# A nanobody against a Spirosoma lipocalin-like protein

The target is a lipocalin-like protein from Spirosoma, possibly a single domain of it. The site is mostly β-strand surface with some adjoining loop.

Target sequence: MKQYLSLVVATLFVISACKTNAPVPETDLTLGLTGVYPLTSYQSGAVVRPLPDGAYSMKFTTSRLDNTHLSAVLTVTETPGSFDVATYTFELTRGSTADSLVNVSVQGTPVGSMSARTMDVTVQWDGRTRRVKAAR

Starting nanobody: QVQLQESGGGLVQAGGSLRLSCKASGITSNFIIETWYRQAPGKERELVALILGDGKAFTVDSVKGRFTISRDNVQNTVYLEMNNLKPEDTAVYYCNAQLRRNSRMYWGQGTQVTVSS

The two are predicted to dock like this:
Amino acid sequence: MKQYLSLVVATLFVISACKTNAPVPETDLTLGLTGVYPLTSYQSGAVVRPLPDGAYSMKFTTSRLDNTHLSAVLTVTETPGSFDVATYTFELTRGSTADSLVNVSVQGTPVGSMSARTMDVTVQWDGRTRRVKAAR
Amino acid sequence: QVQLQESGGGLVQAGGSLRLSCKASGITSNFIIETWYRQAPGKERELVALILGDGKAFTVDSVKGRFTISRDNVQNTVYLEMNNLKPEDTAVYYCNAQLRRNSRMYWGQGTQVTVSS
């Protein structure tokens, strides 16, 4: 039906604005969440250790991938050396309490939450699960 | 056990294109993330692009629209197609892969990309 070509032409105003698929990536959940989050503690099993611990410190460095995804690189520093120990893709969703706190999932599994200033996530590296907190 | 080898770097004029390859060898394993990083002289290493085990790919904003990451599962090779190269893209490019079983990370040796004006 050539009238559906006219509907496609009405969808053409979509091309100038790209209505159906473009304009409402709504909320960029990554705003304010990129950069460096120094860790303030980690928990392995029942043991919670404050950080930094002498020359030993850790941080997450986050980078924006799209409106709902961050790359998060976990780095250990023990002067004079520094090395990355893990990389995660944080999948972000709004929390039920909203505000500046967002929920974080990794590989589809909820791992915790973060905000512009804080992070509290349970992640795995080197075969071990650890709960880590960060603040900036 | 896993070894990564980058290739495809070189000297190119601004506006040009390069395709980097990262071939994985050693004991076969499933990776959860494969990533390209770059490091310019005097700068910290920075993320460029990553691809998840399920094939979902991401690039950072500074290269979005110019760089594309992809994976060939038959050849165990990850590619970084770099188009419209700029002098600020000059760096050593490293590939990295994180193993699913124990979350261990493996790094390649790096390949130099130099973009002349």

All structures here are computed, and every gain, loss or tie is likewise an estimate rather than a measurement. Numbering runs sequentially along each chain, without an antibody scheme. Edited residues are the binder's, and the residues they touch are the target's. Each mutant is made from, and compared with, the best design so far.

## CDR1 and CDR2 on the strands

K56->Y replaces a CDR2 lysine that only grazes H69. Computed binding goes down sharply. No reliable pose emerges, and such a faint original contact does not explain why.

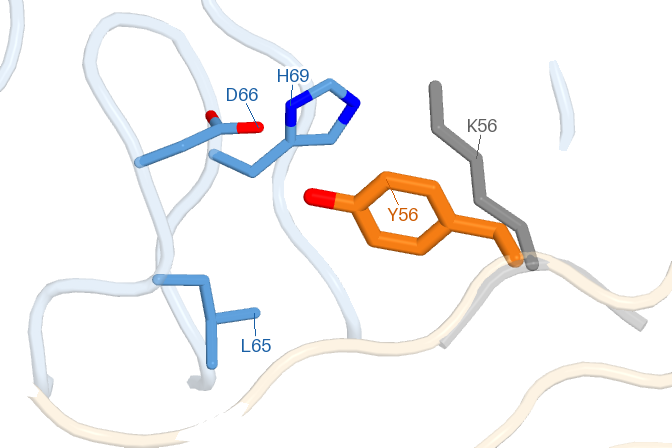
K56->Y on the earlier pose near L65, D66 and H69, with the old side chain gray, the new one orange and target residues blue. Here and below, any dashes link polar atoms that lie close in one sampled model; some don't hold up in repeat predictions, and the text doesn't count them.

I33->L + T59->Y changes a CDR1 residue lying against T87 and Y88 and a CDR2 residue brushing L65. The pair is predicted to be very harmful. The binder cannot be placed with confidence, and either change in shape could be responsible.

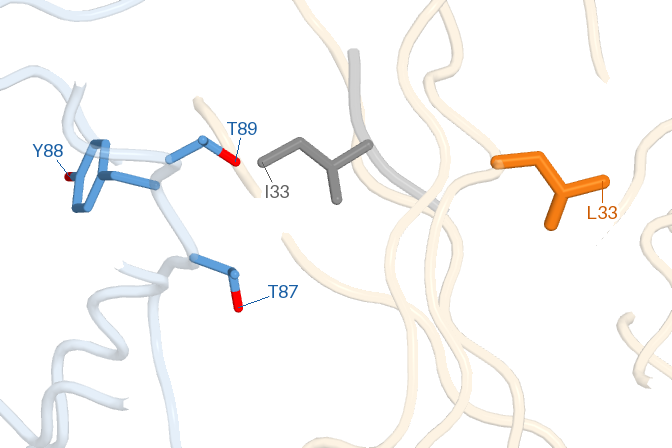
I33->L on the earlier pose, by T87, Y88 and T89.

I32->P + L52->F alters light contacts with Q107 and T89, respectively. Predicted affinity is much lower, with no dependable pose. Proline may distort CDR1, or phenylalanine may crowd CDR2.

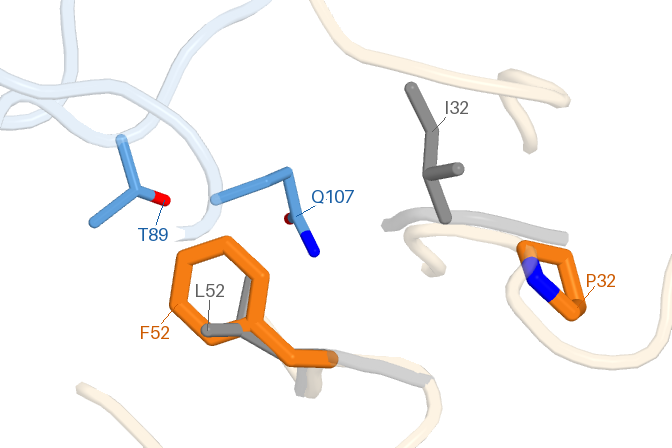
L52->F + I32->P on the earlier pose, by T89 and Q107.

F58->N + S103->T replaces a CDR2 ring resting on L65, D66 and H69, and a CDR3 serine against W125. The modelled interface deteriorates badly and its geometry becomes uncertain. Losing the ring's broad surface is a plausible cause, though the edits are not separated.

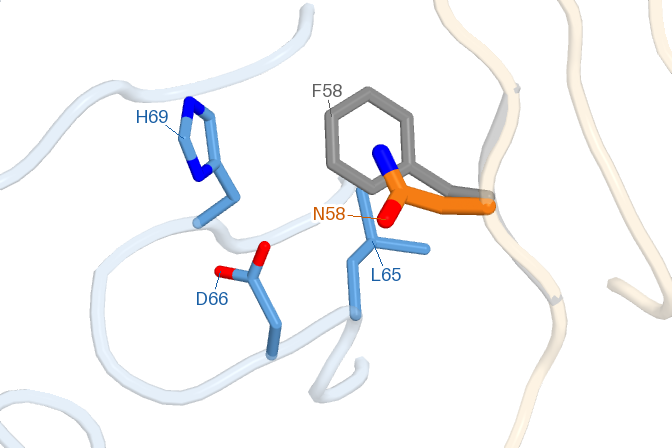
F58->N on the earlier pose, by L65, D66 and H69.

I32->S + F58->Q puts polar residues in place of the light Q107 contact and the same ring. This is predicted to be strongly deleterious. No convincing pose remains, perhaps because both edits remove hydrophobic surface.

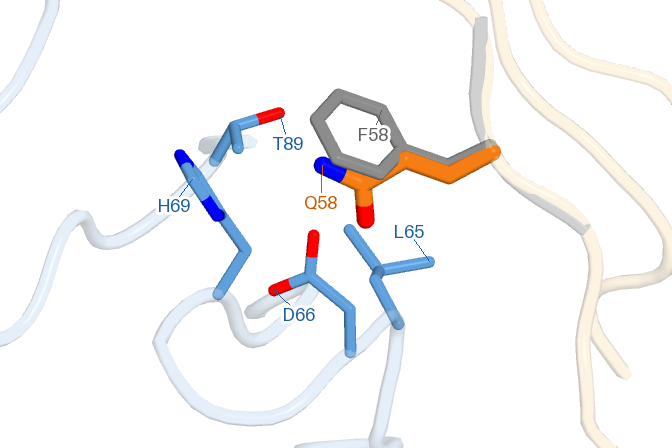
F58->Q on the earlier pose, by L65, D66, H69 and T89.

## CDR3 and the neighboring loops

R104->Q removes a CDR3 charge with no consistent target partner. The edit is predicted to be neutral. Glutamine finds no partner either, so the position seems to matter little at this stage, and arginine stays.

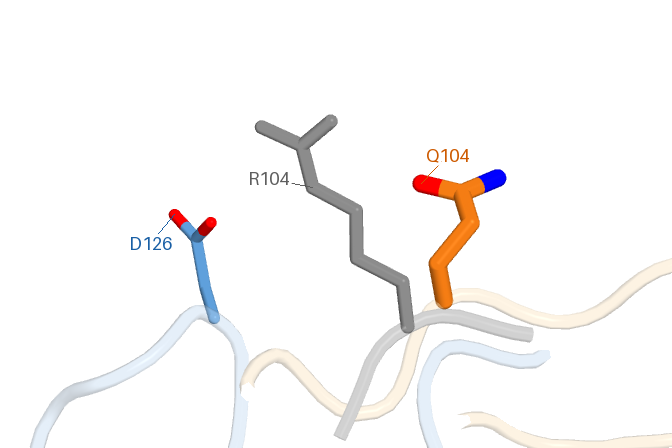
R104->Q near D126.

K56->L + F58->K changes the lysine grazing H69 and the ring over L65, D66 and H69. Computed binding drops steeply, leaving no trustworthy pose. Lysine might pair with the target's D66 in principle, but it is probably a poor substitute for a flat ring, and the other edit may also contribute.

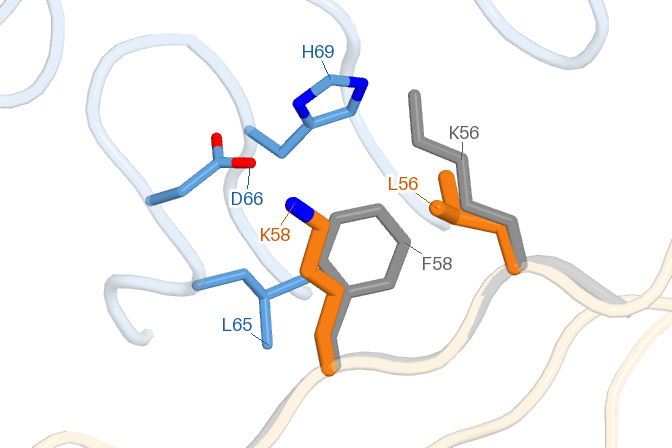
F58->K + K56->L on the earlier pose, by L65, D66 and H69.

I33->Q + S103->M replaces the isoleucine against T87 and Y88 and the serine against W125. The modelled interface improves, and both edits are carried forward. Q33 hydrogen-bonds to T89, including its backbone, M103 lies against Y88 and Q124, and the binder's L52 settles onto T89. An amide suits exposed polar strand groups and methionine offers reach, but their shares of the gain are unknown.

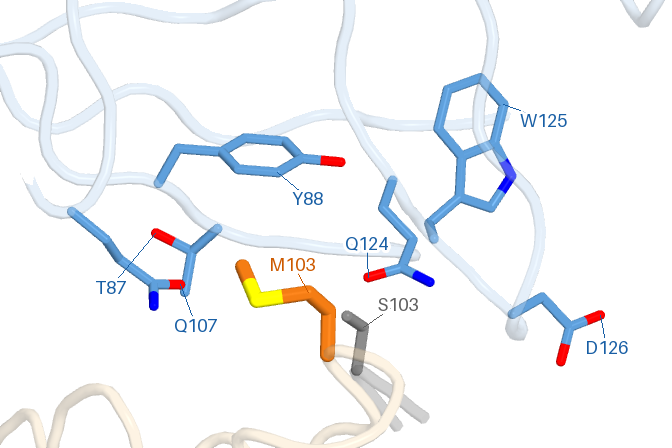
S103->M among T87, Y88, Q107, Q124, W125 and D126.

L52->S shortens the leucine now resting on T89. Predicted affinity is far lower. Serine makes no lasting contact, and the binder's Q98 and M103 lose packing on T87 and Y88. New contacts, including a salt bridge from binder R104 to target D126, do not compensate, which suggests that leucine helps seat the binder.

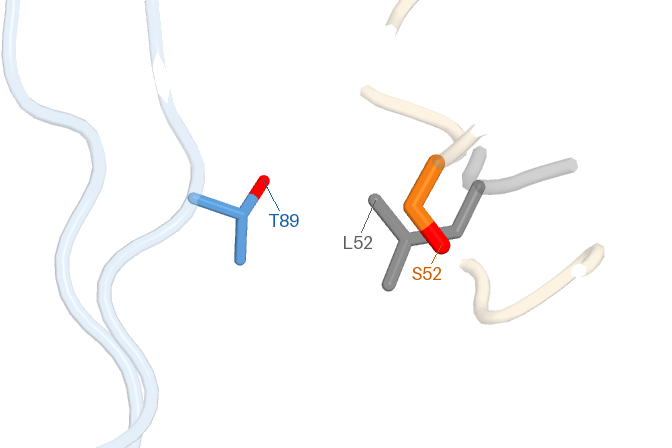
L52->S beside T89.

Q98->E edits a CDR3 glutamine that lies against T87 and hydrogen-bonds to its backbone. It is predicted to be very harmful, and the pose becomes unreliable. Glutamate has nearly the same shape but lacks the amide donor, so it probably leaves a charge where a hydrogen bond is needed.

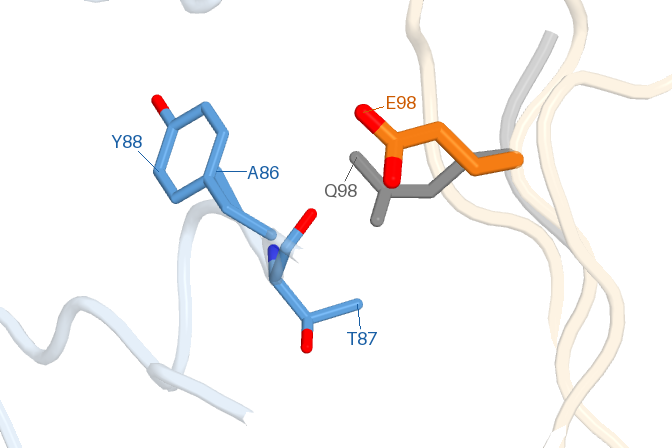
Q98->E on the earlier pose, by A86, T87 and Y88.

N102->T changes a CDR3 residue skimming W125, D126 and G127. Computed binding hardly moves, and asparagine stays. Threonine still skims D126 and G127, consistent with a side chain that contributes little.

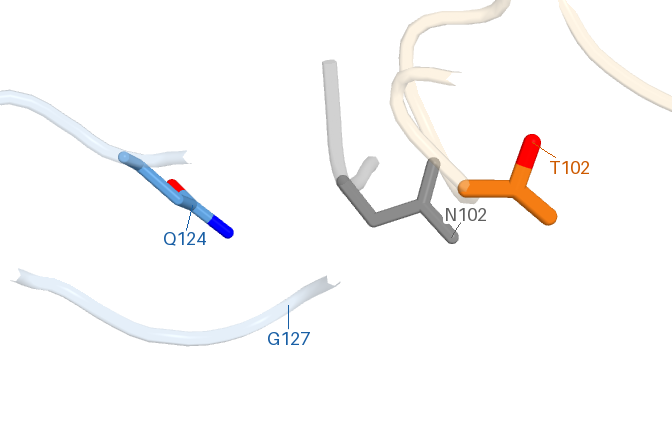
N102->T near Q124 and G127.

R100->K + M105->Q alters two CDR3 residues, one brushing Q107 and the other packed against A86. Computed binding goes up, and both edits are kept. The backbones of binder K100 and R101 hydrogen-bond to Q124, while Q105 lightly touches D84 through T87. CDR3 may sit better as a whole, though neither edit can take the credit alone.

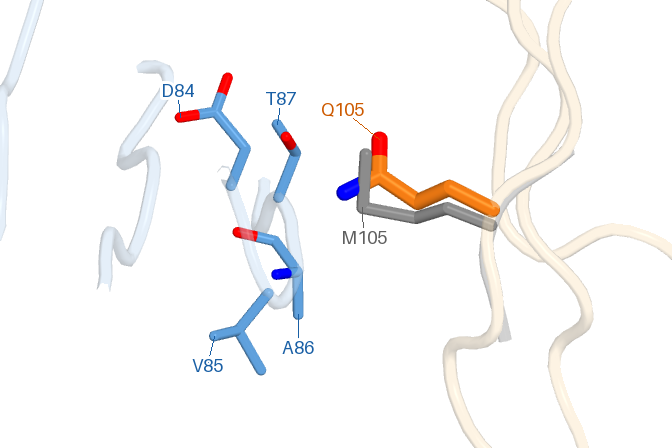
M105->Q along D84, V85, A86 and T87.

## CDR1 and CDR2 around T89

I32->Y enlarges the CDR1 residue that now leans on Q107. It is predicted to be beneficial and is carried forward. Tyrosine packs against Y88, V106 and Q107 and hydrogen-bonds to the T89 backbone. Elsewhere, binder Q33 bonds to the T87 backbone, L47 meets S71 and N102 pairs with G127 through their backbones, although M103 leaves W125. A large ring with a polar tip seems well suited to this mixed surface.

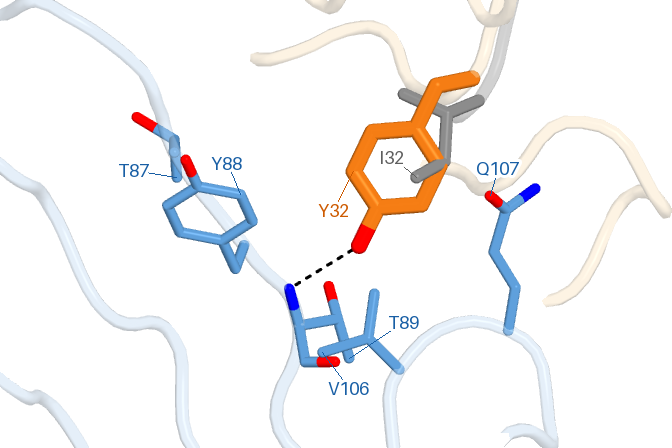
I32->Y among T87, Y88, T89, V106 and Q107.

Y32->Q + F58->H replaces that tyrosine and the ring on L65, D66 and H69. Predicted affinity is much lower, and no credible pose is found. Both replacements are smaller and more polar, so lost packing at either end may be the cause.

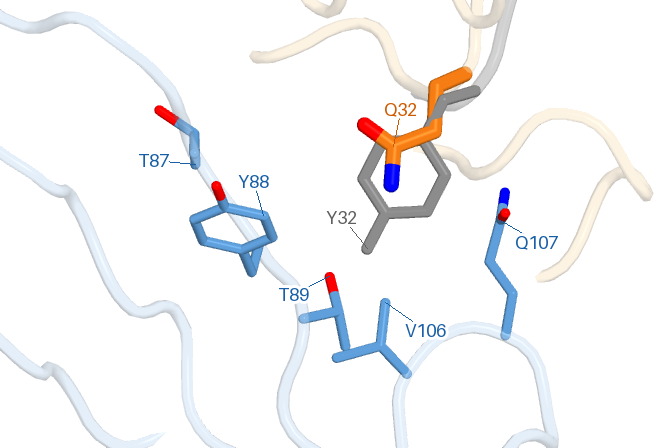
Y32->Q on the earlier pose, by T87, Y88, T89, V106 and Q107.

Y32->V + T59->L changes the same tyrosine and a threonine grazing R64 and L65. The modelled interface deteriorates markedly. V32 reaches only Q107, and L59 just brushes L65. Binder Q105 gains a bond to T87, but Q33, L47 and R101 lose contacts, and binder K64 comes near the like-charged target R64. Valine is probably too short, though L59 may share the blame.

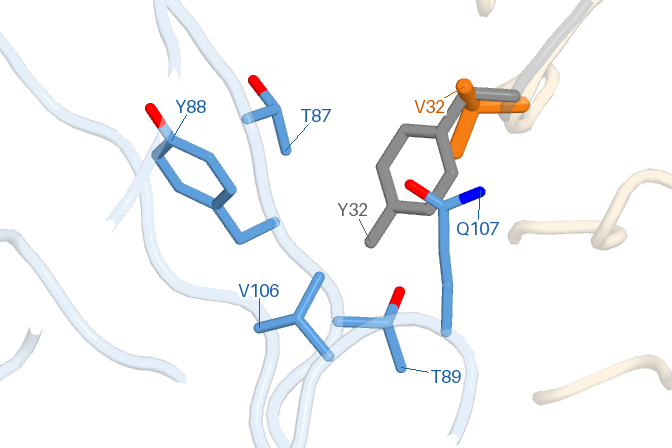
Y32->V among T87, Y88, T89, V106 and Q107.

K100->R restores arginine where lysine now barely reaches Q107. The swap is predicted to be harmless, with no gain, so lysine stays. Arginine makes the same faint contact, suggesting that either serves in this background.

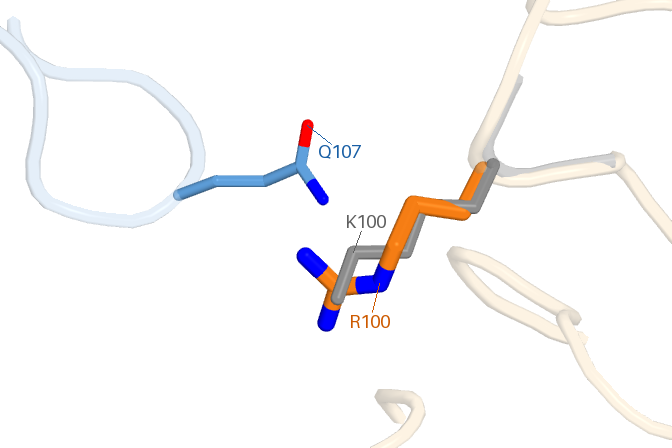
K100->R beside Q107.

L50->F + F58->L exchanges two CDR2 side chains that both lie on L65, the second also covering D66 and H69. Computed binding goes down a long way, with no settled pose. Composition is unchanged, so where the ring sits appears to matter more than overall hydrophobicity.

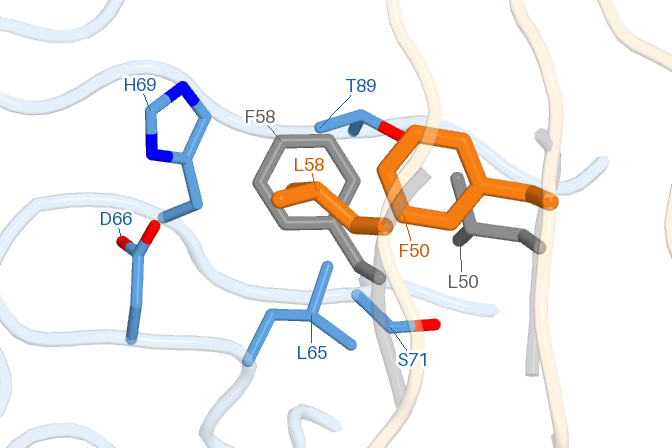
F58->L + L50->F on the earlier pose, by L65, D66, H69, S71 and T89.

Y32->I + L52->I replaces the tyrosine spanning Y88, V106 and Q107 and a leucine now only grazing T89. The pair is predicted to be strongly deleterious. I32 retains only Q107, and binder Q33, Y37 and L47 lose contacts with T87 or S71, although I52 packs against T89 and M103 regains W125. This largely undoes what tyrosine brought, making its loss the likelier cause.

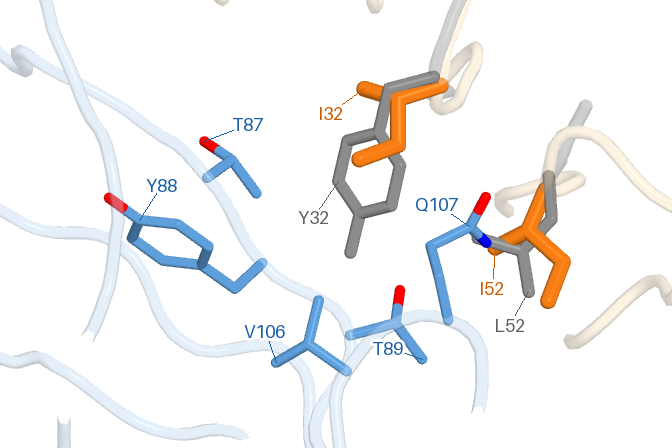
Y32->I + L52->I among T87, Y88, T89, V106 and Q107.

## The whole interface

The best design carries I32->Y + I33->Q + R100->K + S103->M + M105->Q. Its predicted binding is far better than the start's, and its modelled interface is confident.

Final sequence: QVQLQESGGGLVQAGGSLRLSCKASGITSNFYQETWYRQAPGKERELVALILGDGKAFTVDSVKGRFTISRDNVQNTVYLEMNNLKPEDTAVYYCNAQLKRNMRQYWGQGTQVTVSS

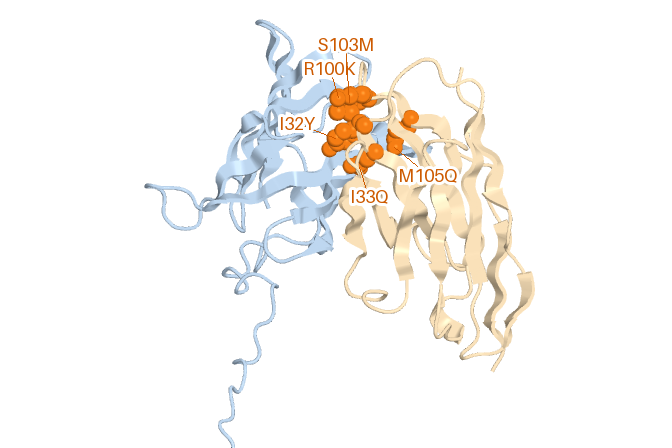
The final complex, with the target pale blue, the binder pale orange and changed side chains as orange spheres.

Along the target's D84–T89 strand, the predictions favor neutral hydrogen-bonding side chains: binder Q33, Y37, Q98 and Q105. They favor tyrosine at binder position 32 to span the target's Y88, V106 and Q107, and leucine at 52 beside T89.

Around the target's L65, they favor keeping binder L50 and F58, flanked by the salt bridge from binder D61 to target R64 and the bond from binder K64 to the L65 backbone. Every mutant lacking F58 fares much worse, although each also carries a second edit. The target's Q124–G127 stretch is held largely by CDR3 backbone bonds, with packing from M103 and a salt bridge from R104 to D126. Conservative swaps at binder positions 100 and 102 appear tolerated.

The predictions argue against a negative charge at binder position 98, serine at 52, tyrosine at 56 and smaller replacements for Y32.